Target, CDP-paratose 2-epimerase from Armatimonadota (possibly one domain of it): MKEYRLERSTTVRRPLEEVFQFFSAAENLQAITPPELQFEILTPLPIQMAVGTVIDYRIRLCGIPFYWQTEIVAWEPNRMFIDVQKKGPYRKWEHTHRFYERGRITLVEDEVVYAVPGGPLAPVLHRLFVGARVQRIFDYREAQIKFLLEGSSTR

Starting antibody Fv: VH: QVQLVQSGAEVKKPGASVKVSCRASGYTPRRSPISWVRQAPGQGLEWMGWIWVNVGPTDYSQKLQGRVTMTTDTSTNTVYMELRTLQSDDTAVYYCARHEYDETSSSYRLGIAVWGQGTTVTVSS VL: DVVMTQSPLSLPVTLGQPASISCRSSQSLVDSFGNSYLNWFQQGPGQSPRRLIYKVSNRASGVPDRFSGSGSGTDFTLKISRVEAEDVGVYYCMQDSYSPDTFGGGTKVEIK

The predicted pose of the binder on its target:
């Protein structure tokens, strides 16, 4: 099974606790997801974030609707958390979020380890299609995080 | 043990630019912030700015904003500081300096654990 | 920016005698968790600075126990219980509680 790895780093000019609190509220995930995915949280809000928390949501990938179930498998306030796909369009999706602070700037690191369905054709599907879409999701996410968190701090 | 090794001394004329390198040897955490600090002859330490190694974003002192650029080269584990439009009052020893992570606060607040040896930049006509 | 003020600017000392350096910040360095991120450095003649003390009172690795730090809020002190010849140089305080980091003006310690 071919695994792919995405590593992204972005900075937010806000204190660590404020940035982590933003990510700890599951409803904020919709605001940082590209609109074309039509992201919808199905689990009733509010959601208590802890190890073992399961979140159900729906998305569209390339126009195809998918049910996605994620589980929080690690949760360390103001440091990191890990969520994994339990059900969804990928064979594997494991997303590690790490947070570091210097001054009034927070470094947010995203590491995704994922695998694409399609057996022997999976590398071709990734190269032609899936890889670029994963990159776009994180391009939008990073821009939106800065916009939402830094926009209110400019004075 | 981590050491920061800087490029050699430079003599420049007013209006020129200087680019000082700072290479980490030994183990280098990929998230370490590096500050640049300068010291004019007989003067104290002046913070110039910092960069998050291999991440990019920087924060410069307001005094130097517009004249200073800090970059990294991940292939050589090197940080660069470029100061443009040099004047005689830019004559100083330039230090790179690595900040230390405090696990209790998840932040780089334990000051500067490692200093480079310094690079003398002399600006004279 | 937080202004750090050191005194004295010059401190002639006698070997074996105590020495004390003061550092004052323009605003409290105490954060919401009760921590203050005040650091002390020593710069020997012709040398790079080295860290002595972090978080007010913690000695960095390899720093002799004759060095101690104390203080709270806006007033901080570095003490050397018995000055040795290697202790000459310029001492700086630095705050890392607020951005940007700021240094004190330095205190030159010399043997009489």
């Amino acid at each position: 099974m071919k695994e792919y790895r995405l590593e992204r780093s972005t900075t937010v000019r806000r204190p660590l606790e404020e940035v982590f609190q933003f990510f700890s509220a599951a409803e904020n995930l919709q605001a940082i997801t590209p609109p074309e995915l039509q992201f919808e949280i199905l689990t009733p809000l509010p959601i208590q974030m802890a190890v073992g928390t399961v979140i159900d949501y729906r998305i569209r990938l390339c126009g195809i609707p998918f049910y996605w179930q994620t589980e929080i498998v690690a949760w360390e306030p103001n440091r990191m958390f890990i969520d994994v796909q339990k059900k969804g369009p990928y064979r594997k999706w494991e997303h590690t979020h790490r947070f570091y602070e210097r001054g009034r700037i927070t470094l947010v690191e995203d590491e995704v380890v994922y695998a694409v369905p399609g057996g022997p054709l999976a590398p071709v599907l990734h190269r032609l299609f899936v890889g670029a879409r994963v990159q776009r999701i994180f391009d939008y996410r990073e821009a939106q995080i800065k916009f939402l968190l830094e926009g209110s701090s400019t004075r | 043990q981590v050491q920061l090794v800087q490029s050699g001394a430079e003599v420049k004329k007013p209006g020129a630019s200087v680019k000082v390198s700072c290479r980490a040897s030994g183990y280098t955490p990929r998230r370490s912030p590096i500050s640049w600090v300068r010291q004019a002859p007989g003067q104290g330490l002046e913070w110039m700015g910092w960069i998050w190694v291999n991440v990019g974003p920087t924060d410069y002192s307001q005094k130097l904003q517009g004249r200073v650029t800090m970059t990294t080269d991940t292939s050589t584990n090197t940080v660069y500081m470029e100061l443009r439009t040099l004047q005689s009052d830019d004559t100083a020893v330039y230090y790179c300096a690595r900040h230390e992570y405090d696990e209790t606060s998840s932040s780089y607040r334990l000051g500067i654990a490692v200093w480079g040896q310094g690079t003398t930049v002399t600006v004279s006509s | 920016d937080v202004v750090m003020t050191q005194s004295p600017l010059s401190l002639p000392v006698t070997l074996g005698q105590p020495a004390s350096i003061s550092c004052r910040s323009s605003q409290s360095l105490v954060d919401s968790f009760g921590n203050s991120y005040l650091n002390w450095f020593q710069q020997g003649p012709g040398q790079s600075p080295r860290r002595l003390i972090y978080k007010v009172s913690n000695r960095a690795s390899g720093v002799p126990d004759r060095f101690s730090g104390s203080g709270s809020g806006t007033d901080f002190t570095l003490k050397i219980s018995r000055v040795e010849a290697e202790d000459v140089g310029v001492y700086y305080c630095m705050q890392d509680s607020y951005s940007p980091d700021t240094f004190g003006g330095g205190t030159k310690v010399e043997i009489k």

The target site lay mostly on strands (S9, T11, R79, F99 to R102, I105, L107 and E109), with loop residue G103 and helical L16 and E17 alongside. Numbering runs sequentially along each chain rather than by an antibody scheme. Nothing was measured: the structures and all effects on binding came from a model. Each step was built on the reference, meaning the best design so far, and compared with it.

Step 1 combined heavy-chain P33V+S107G with light-chain F33Y. The proline had packed on target R102, the serine on target E101 and the phenylalanine on target E17. The set was predicted to destabilize the complex. The pose shifted, the valine and glycine only grazed the target, and the tyrosine lay against target L16, N78 and R79. Looser packing around the central strand may have outweighed those new contacts.

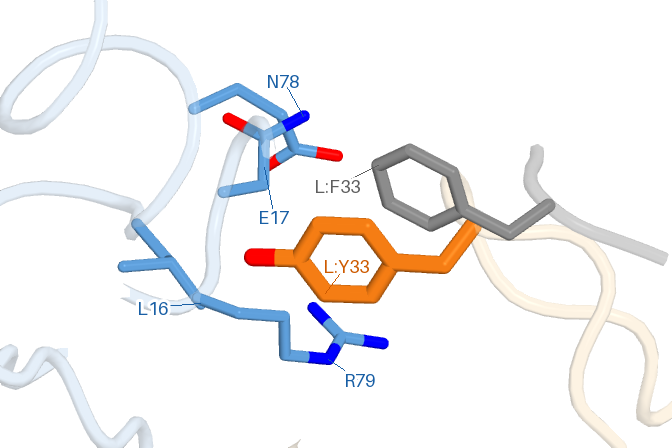
Light-chain F33Y near target L16, E17, N78 and R79, with the old binder laid onto the new pose (old side chain gray, new orange, target blue). Dashes in these pictures mark polar contacts in a single prediction; a bond that most other predictions lack is treated as absent in the text.

Step 2 was heavy-chain R30K+T58E+Y108R. R30 had formed a salt bridge with target E7, and T58 a backbone hydrogen bond to target R13. Y108 had packed on target R102 and paired backbone to backbone with target E101. The result was a poorer predicted binder. The glutamate took over heavy-chain D59's salt bridge to target R13, but the lysine held no lasting contact. The arginine lost the backbone pairing and sat near target R79, where like charges probably repelled.

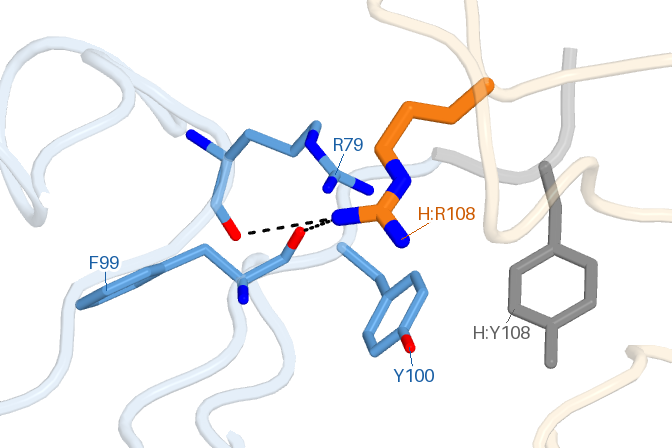
Heavy-chain Y108R by target R79, F99 and Y100, with the old binder laid onto the new pose.

Step 3 paired heavy-chain E103G, at a backbone hydrogen bond to target R79, with light-chain S99K, where the serine had brushed target G103 and R104. This was computed to be strongly unfavorable. The model could not place the antibody reliably, so any explanation is tentative: glycine may have loosened CDR-H3, or lysine may have added unwelcome positive charge near the target's arginines.

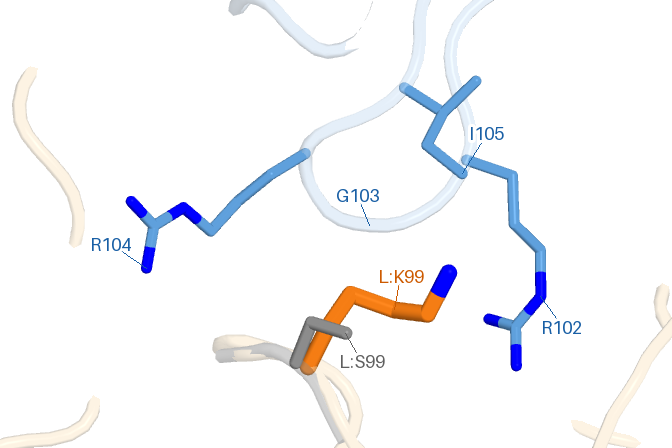
Light-chain S99K near target R102, G103, R104 and I105, with the variant laid onto the earlier pose.

Step 4 made heavy-chain H99D and light-chain D101W. Both old residues had engaged target R102, the histidine by packing and a hydrogen bond, the aspartate by a salt bridge. The variant was inferior by the score. The new aspartate bridged to that arginine, while the tryptophan packed on it and on target G103. One salt bridge had merely replaced another, and the added bulk may have contributed to heavy-chain Y108 losing its backbone pairing.

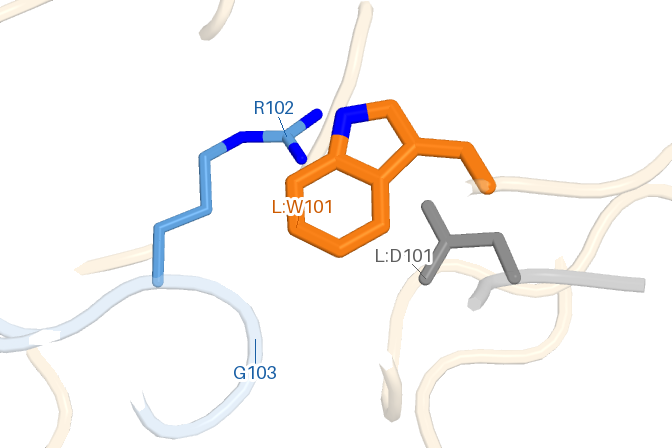
Light-chain D101W beside target R102 and G103.

Step 5 tried heavy-chain P57I+T58V. The proline had no persistent contact, while the threonine had its backbone bond to target R13. The model predicted that the pair would destabilize the complex. Isoleucine reached target T11, but the bond to target R13 disappeared along with heavy-chain D59's salt bridge. A small hydrophobic gain apparently did not cover those polar losses.

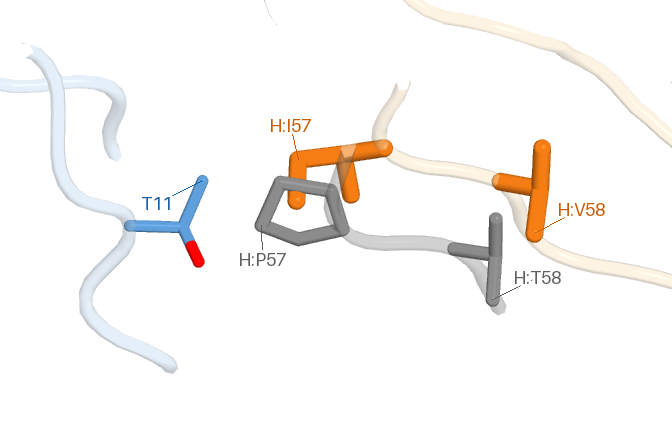
Heavy-chain P57I+T58V near target T11.

Step 6 was heavy-chain W52N+Y101F+Y108F. W52 had spread across target Y100, E101, R102 and L107, Y101 had packed on target Y100, and Y108 had met target E101 and R102. A much poorer predicted binder came out, with no trustworthy pose. The tryptophan was the likeliest cause, since a small polar amide cannot cover the same surface as an indole, though it was not tested alone.

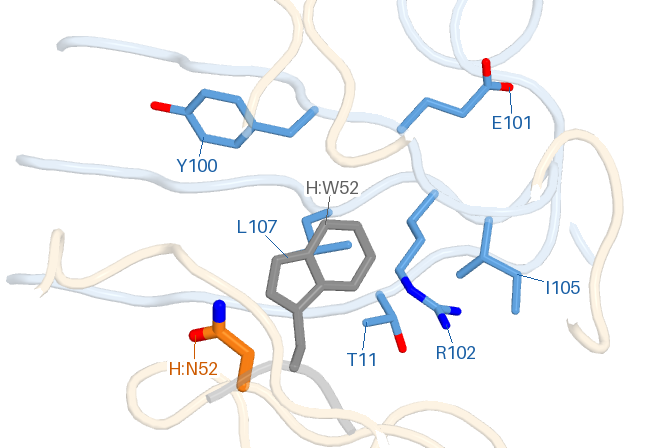
Heavy-chain W52N with target T11, Y100, E101, R102, I105 and L107.

Step 7 joined heavy-chain E103D+Y108F to light-chain D101E. The old residues had, respectively, bonded to target R79, met target E101 and R102, and bridged to target R102. Predicted binding was essentially unchanged. The aspartate lost contact and the backbone pairing at heavy-chain 108 lapsed, but the phenylalanine packed on target Y100 and the glutamate kept the salt bridge. Preserving the ring and the charge seemed to be enough to break even. The reference stayed as it was.

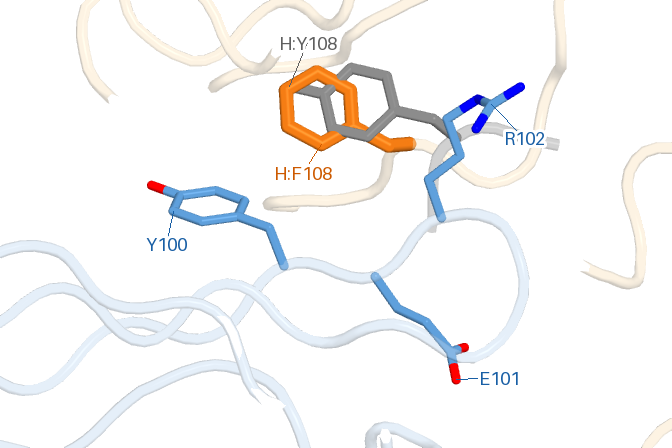
Heavy-chain Y108F with target Y100, E101 and R102.

Step 8 introduced heavy-chain H99E+S106G and light-chain D96E. H99 had hydrogen-bonded to target R102 and D96 had formed a salt bridge with it, while S106 had bonded to the backbone of target N78 and E101. The combination was predicted to stabilize the complex and became the reference. Heavy-chain E99 packed on the arginine and formed a salt bridge, and the glycine kept the backbone pairing with target E101. Heavy-chain P57 also reached target I105. Light-chain E96 lost contact, as did heavy-chain R30 with target E7 and T58 with target R13. A well-placed carboxylate plausibly helped, and unlike in step 4, light-chain D101 remained as a second partner for the arginine.

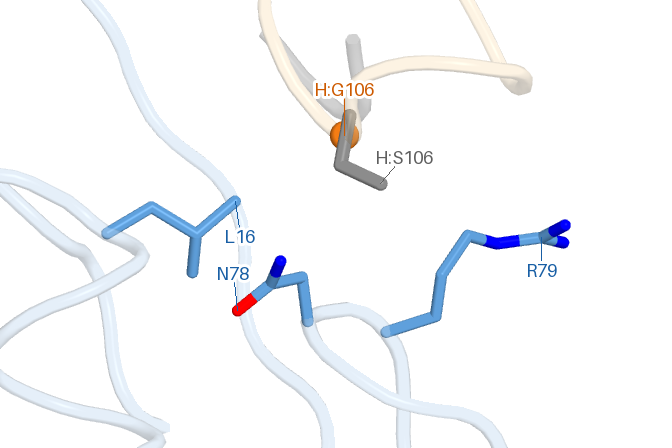
Heavy-chain S106G near target L16, N78 and R79.

Step 9 was heavy-chain W50Q+S107Y. The tryptophan had packed on target R102, and the serine by now both touched and hydrogen-bonded to target E101. The computed effect was very unfavorable, and the binding mode became uncertain. Glutamine presumably gave the arginine no broad face to rest on, and tyrosine may have been too large for the serine's place.

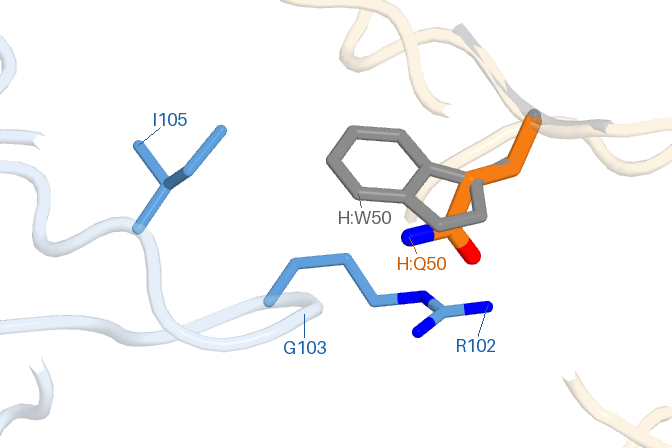
Heavy-chain W50Q near target R102, G103 and I105, with the variant laid onto the earlier pose.

Step 10 put heavy-chain S107T+Y108R into the stretch where both old residues bonded to target E101. It gave a poorer predicted binder. The pose moved, the threonine lost contact, and heavy-chain G106 lost its backbone pairing too. The arginine again lay against target R79, suggesting charge repulsion on top of a displaced loop.

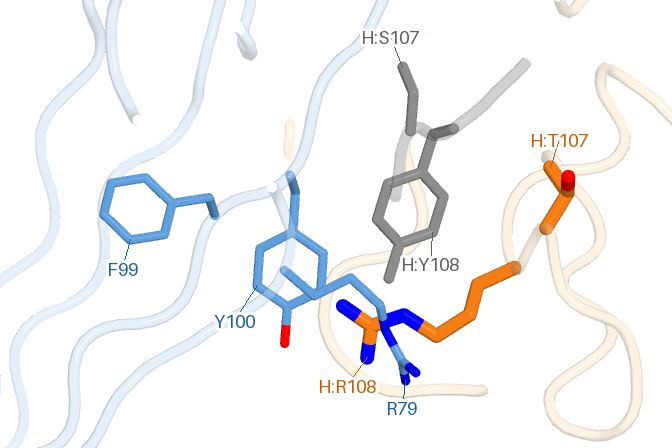
Heavy-chain S107T+Y108R by target R79, F99 and Y100, with the old binder laid onto the new pose.

Step 11, heavy-chain P33A+E99T, changed residues that packed on target R102, the glutamate also forming a salt bridge. The variant was far inferior by the score. No dependable pose emerged, but removing the charge and trimming the packing together probably left the arginine poorly held.

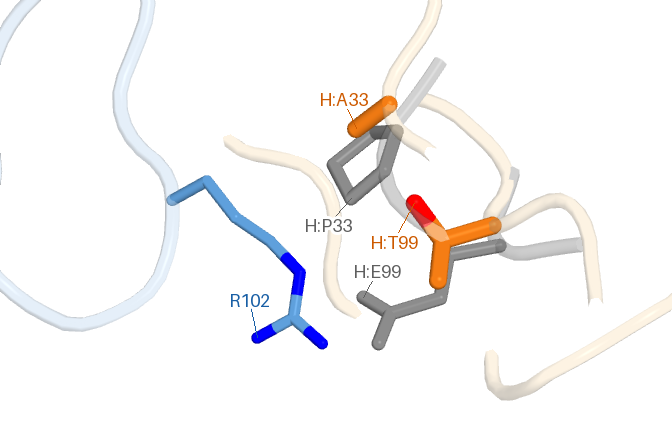
Heavy-chain P33A+E99T around target R102.

Step 12 was heavy-chain G106K+S107T+Y108W, all at positions that had hydrogen-bonded to target E101. These mutations were predicted to destabilize the complex severely. Lysine and tryptophan only skimmed the target, threonine made no lasting contact, and heavy-chain E103 let go of target R79. The larger side chains likely kept the loop backbone from lying along the strand.

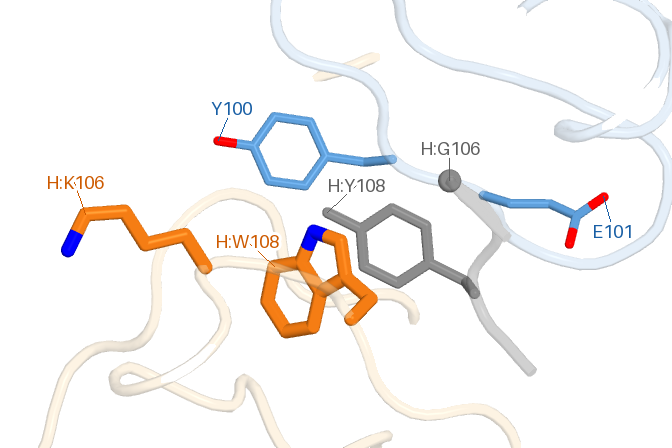
Heavy-chain G106K and Y108W near target Y100 and E101, with the old binder laid onto the new pose.

Step 13 combined heavy-chain E100F, at a position with no stable target contact, and light-chain F33Y, where the ring had packed on target E17 and N78. The pair was computed to be favorable and was carried forward as the reference. The tyrosine packed on target E17 and hydrogen-bonded to it, as a phenolic hydroxyl can with a carboxylate. New bonds also linked heavy-chain R31 to target S9 and the heavy-chain T104 backbone to target R79. Heavy-chain F100 stayed off the target, so any contribution was presumably indirect. F33Y had made no such bond in step 1's shifted pose, suggesting that its value depended on the surrounding fit.

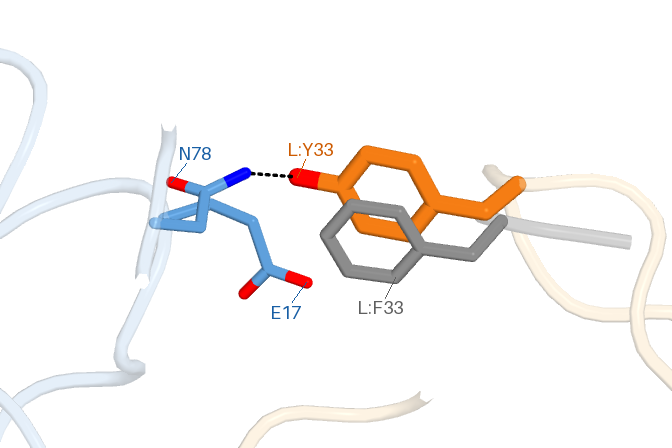
Light-chain F33Y with target E17 and N78.

Step 14 tried heavy-chain P33R+Y101I+E103D, whose old residues had contacted target R102, Y100 and R79, respectively. The outcome was a far poorer predicted binder that the model could not position with confidence. E103D had been tolerated in step 7, so suspicion fell on placing an arginine beside target R102 and removing the ring from target Y100.

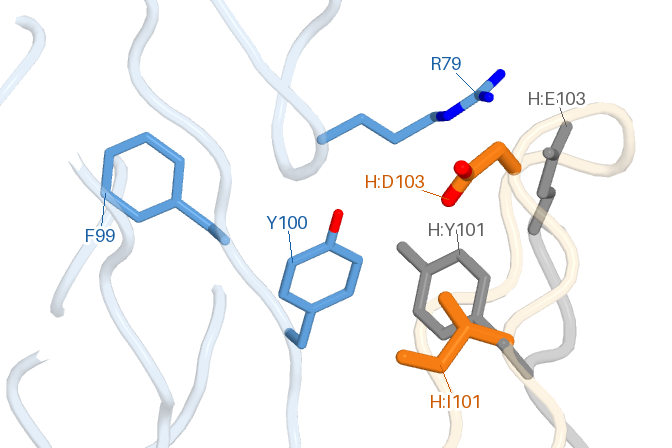
Heavy-chain Y101I and E103D near target R79, F99 and Y100.

Step 15 made heavy-chain S35K+Y101S and light-chain Y33S. S35 had lightly touched target R102, Y101 had packed on target Y100, and Y33 had bonded to target E17. The computation found this highly unfavorable and settled on no credible pose. Lost aromatic packing and a new positive charge near the arginine were both plausible causes.

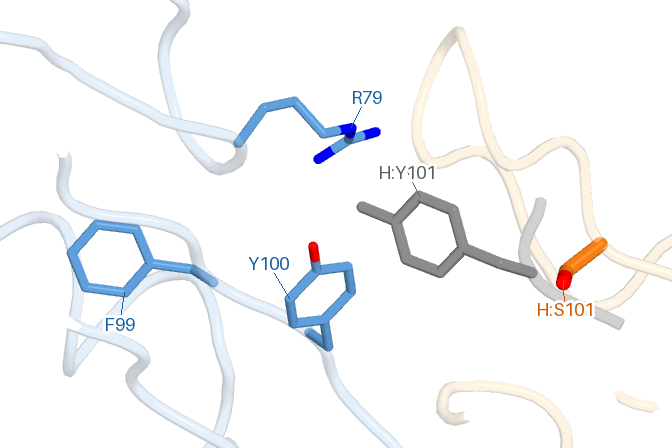
Heavy-chain Y101S near target R79, F99 and Y100, with the variant laid onto the earlier pose.

Step 16 was heavy-chain S105L+S107Y+Y108Q. S105 had grazed target L16 and R79, S107 had packed on target E101, and Y108 had packed on target Y100 while pairing with the backbone of target E101. A large destabilization of the complex was predicted. In the shifted pose, the tyrosine lay on target R79, while leucine and glutamine had no firm contacts. Extra bulk and the missing ring probably pulled CDR-H3 away from the strand.

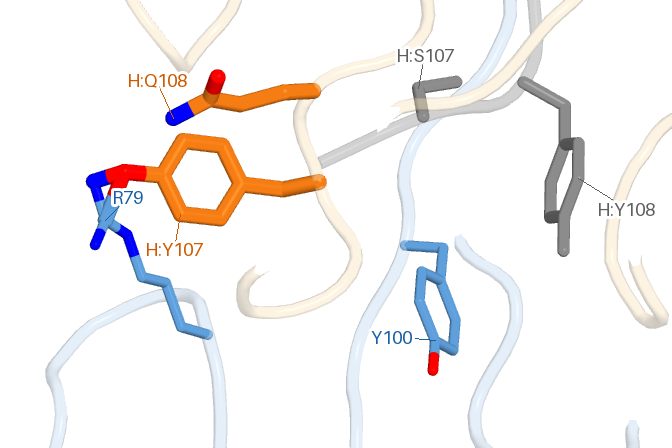
Heavy-chain S107Y+Y108Q by target R79 and Y100, with the old binder laid onto the new pose.

The best design overall came from step 13 and carried heavy-chain H99E+E100F+S106G with light-chain F33Y+D96E. It was a far better predicted binder than the start, and its interface was modelled with confidence.

Final sequence: VH: QVQLVQSGAEVKKPGASVKVSCRASGYTPRRSPISWVRQAPGQGLEWMGWIWVNVGPTDYSQKLQGRVTMTTDTSTNTVYMELRTLQSDDTAVYYCAREFYDETSGSYRLGIAVWGQGTTVTVSS VL: DVVMTQSPLSLPVTLGQPASISCRSSQSLVDSYGNSYLNWFQQGPGQSPRRLIYKVSNRASGVPDRFSGSGSGTDFTLKISRVEAEDVGVYYCMQESYSPDTFGGGTKVEIK

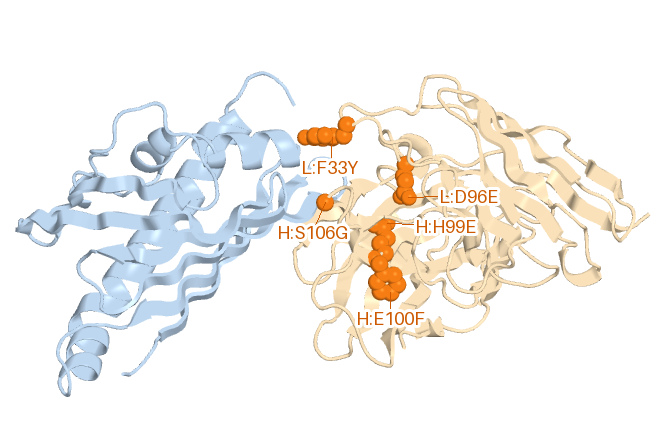
The whole final complex, with the target pale blue, the binder pale orange and side chains that differ from the start as orange spheres.

Every step changed several residues, so preferences at single positions remain inferences. The predictions favored enclosing target R102 with acidic side chains at heavy-chain 99 (glutamate) and light-chain 101 (aspartate or glutamate), backed by packing from heavy-chain P33, W50 and W52, the last also covering target Y100, I105 and L107. They favored small residues at heavy-chain 106 and 107, glycine and serine, with the loop backbone paired to target E101. For target Y100, the preferred partners were tyrosine at heavy-chain 101 and tyrosine or phenylalanine at 108. At the edges, light-chain Y33 suited target E17, heavy-chain R31 suited target S9 and E109, and the CDR-H3 backbone held target R79. The predictions argued against new positive charge near target R79 or R102, extra bulk at heavy-chain 106 and 107, and replacing the contacting aromatic rings with smaller, nonaromatic side chains.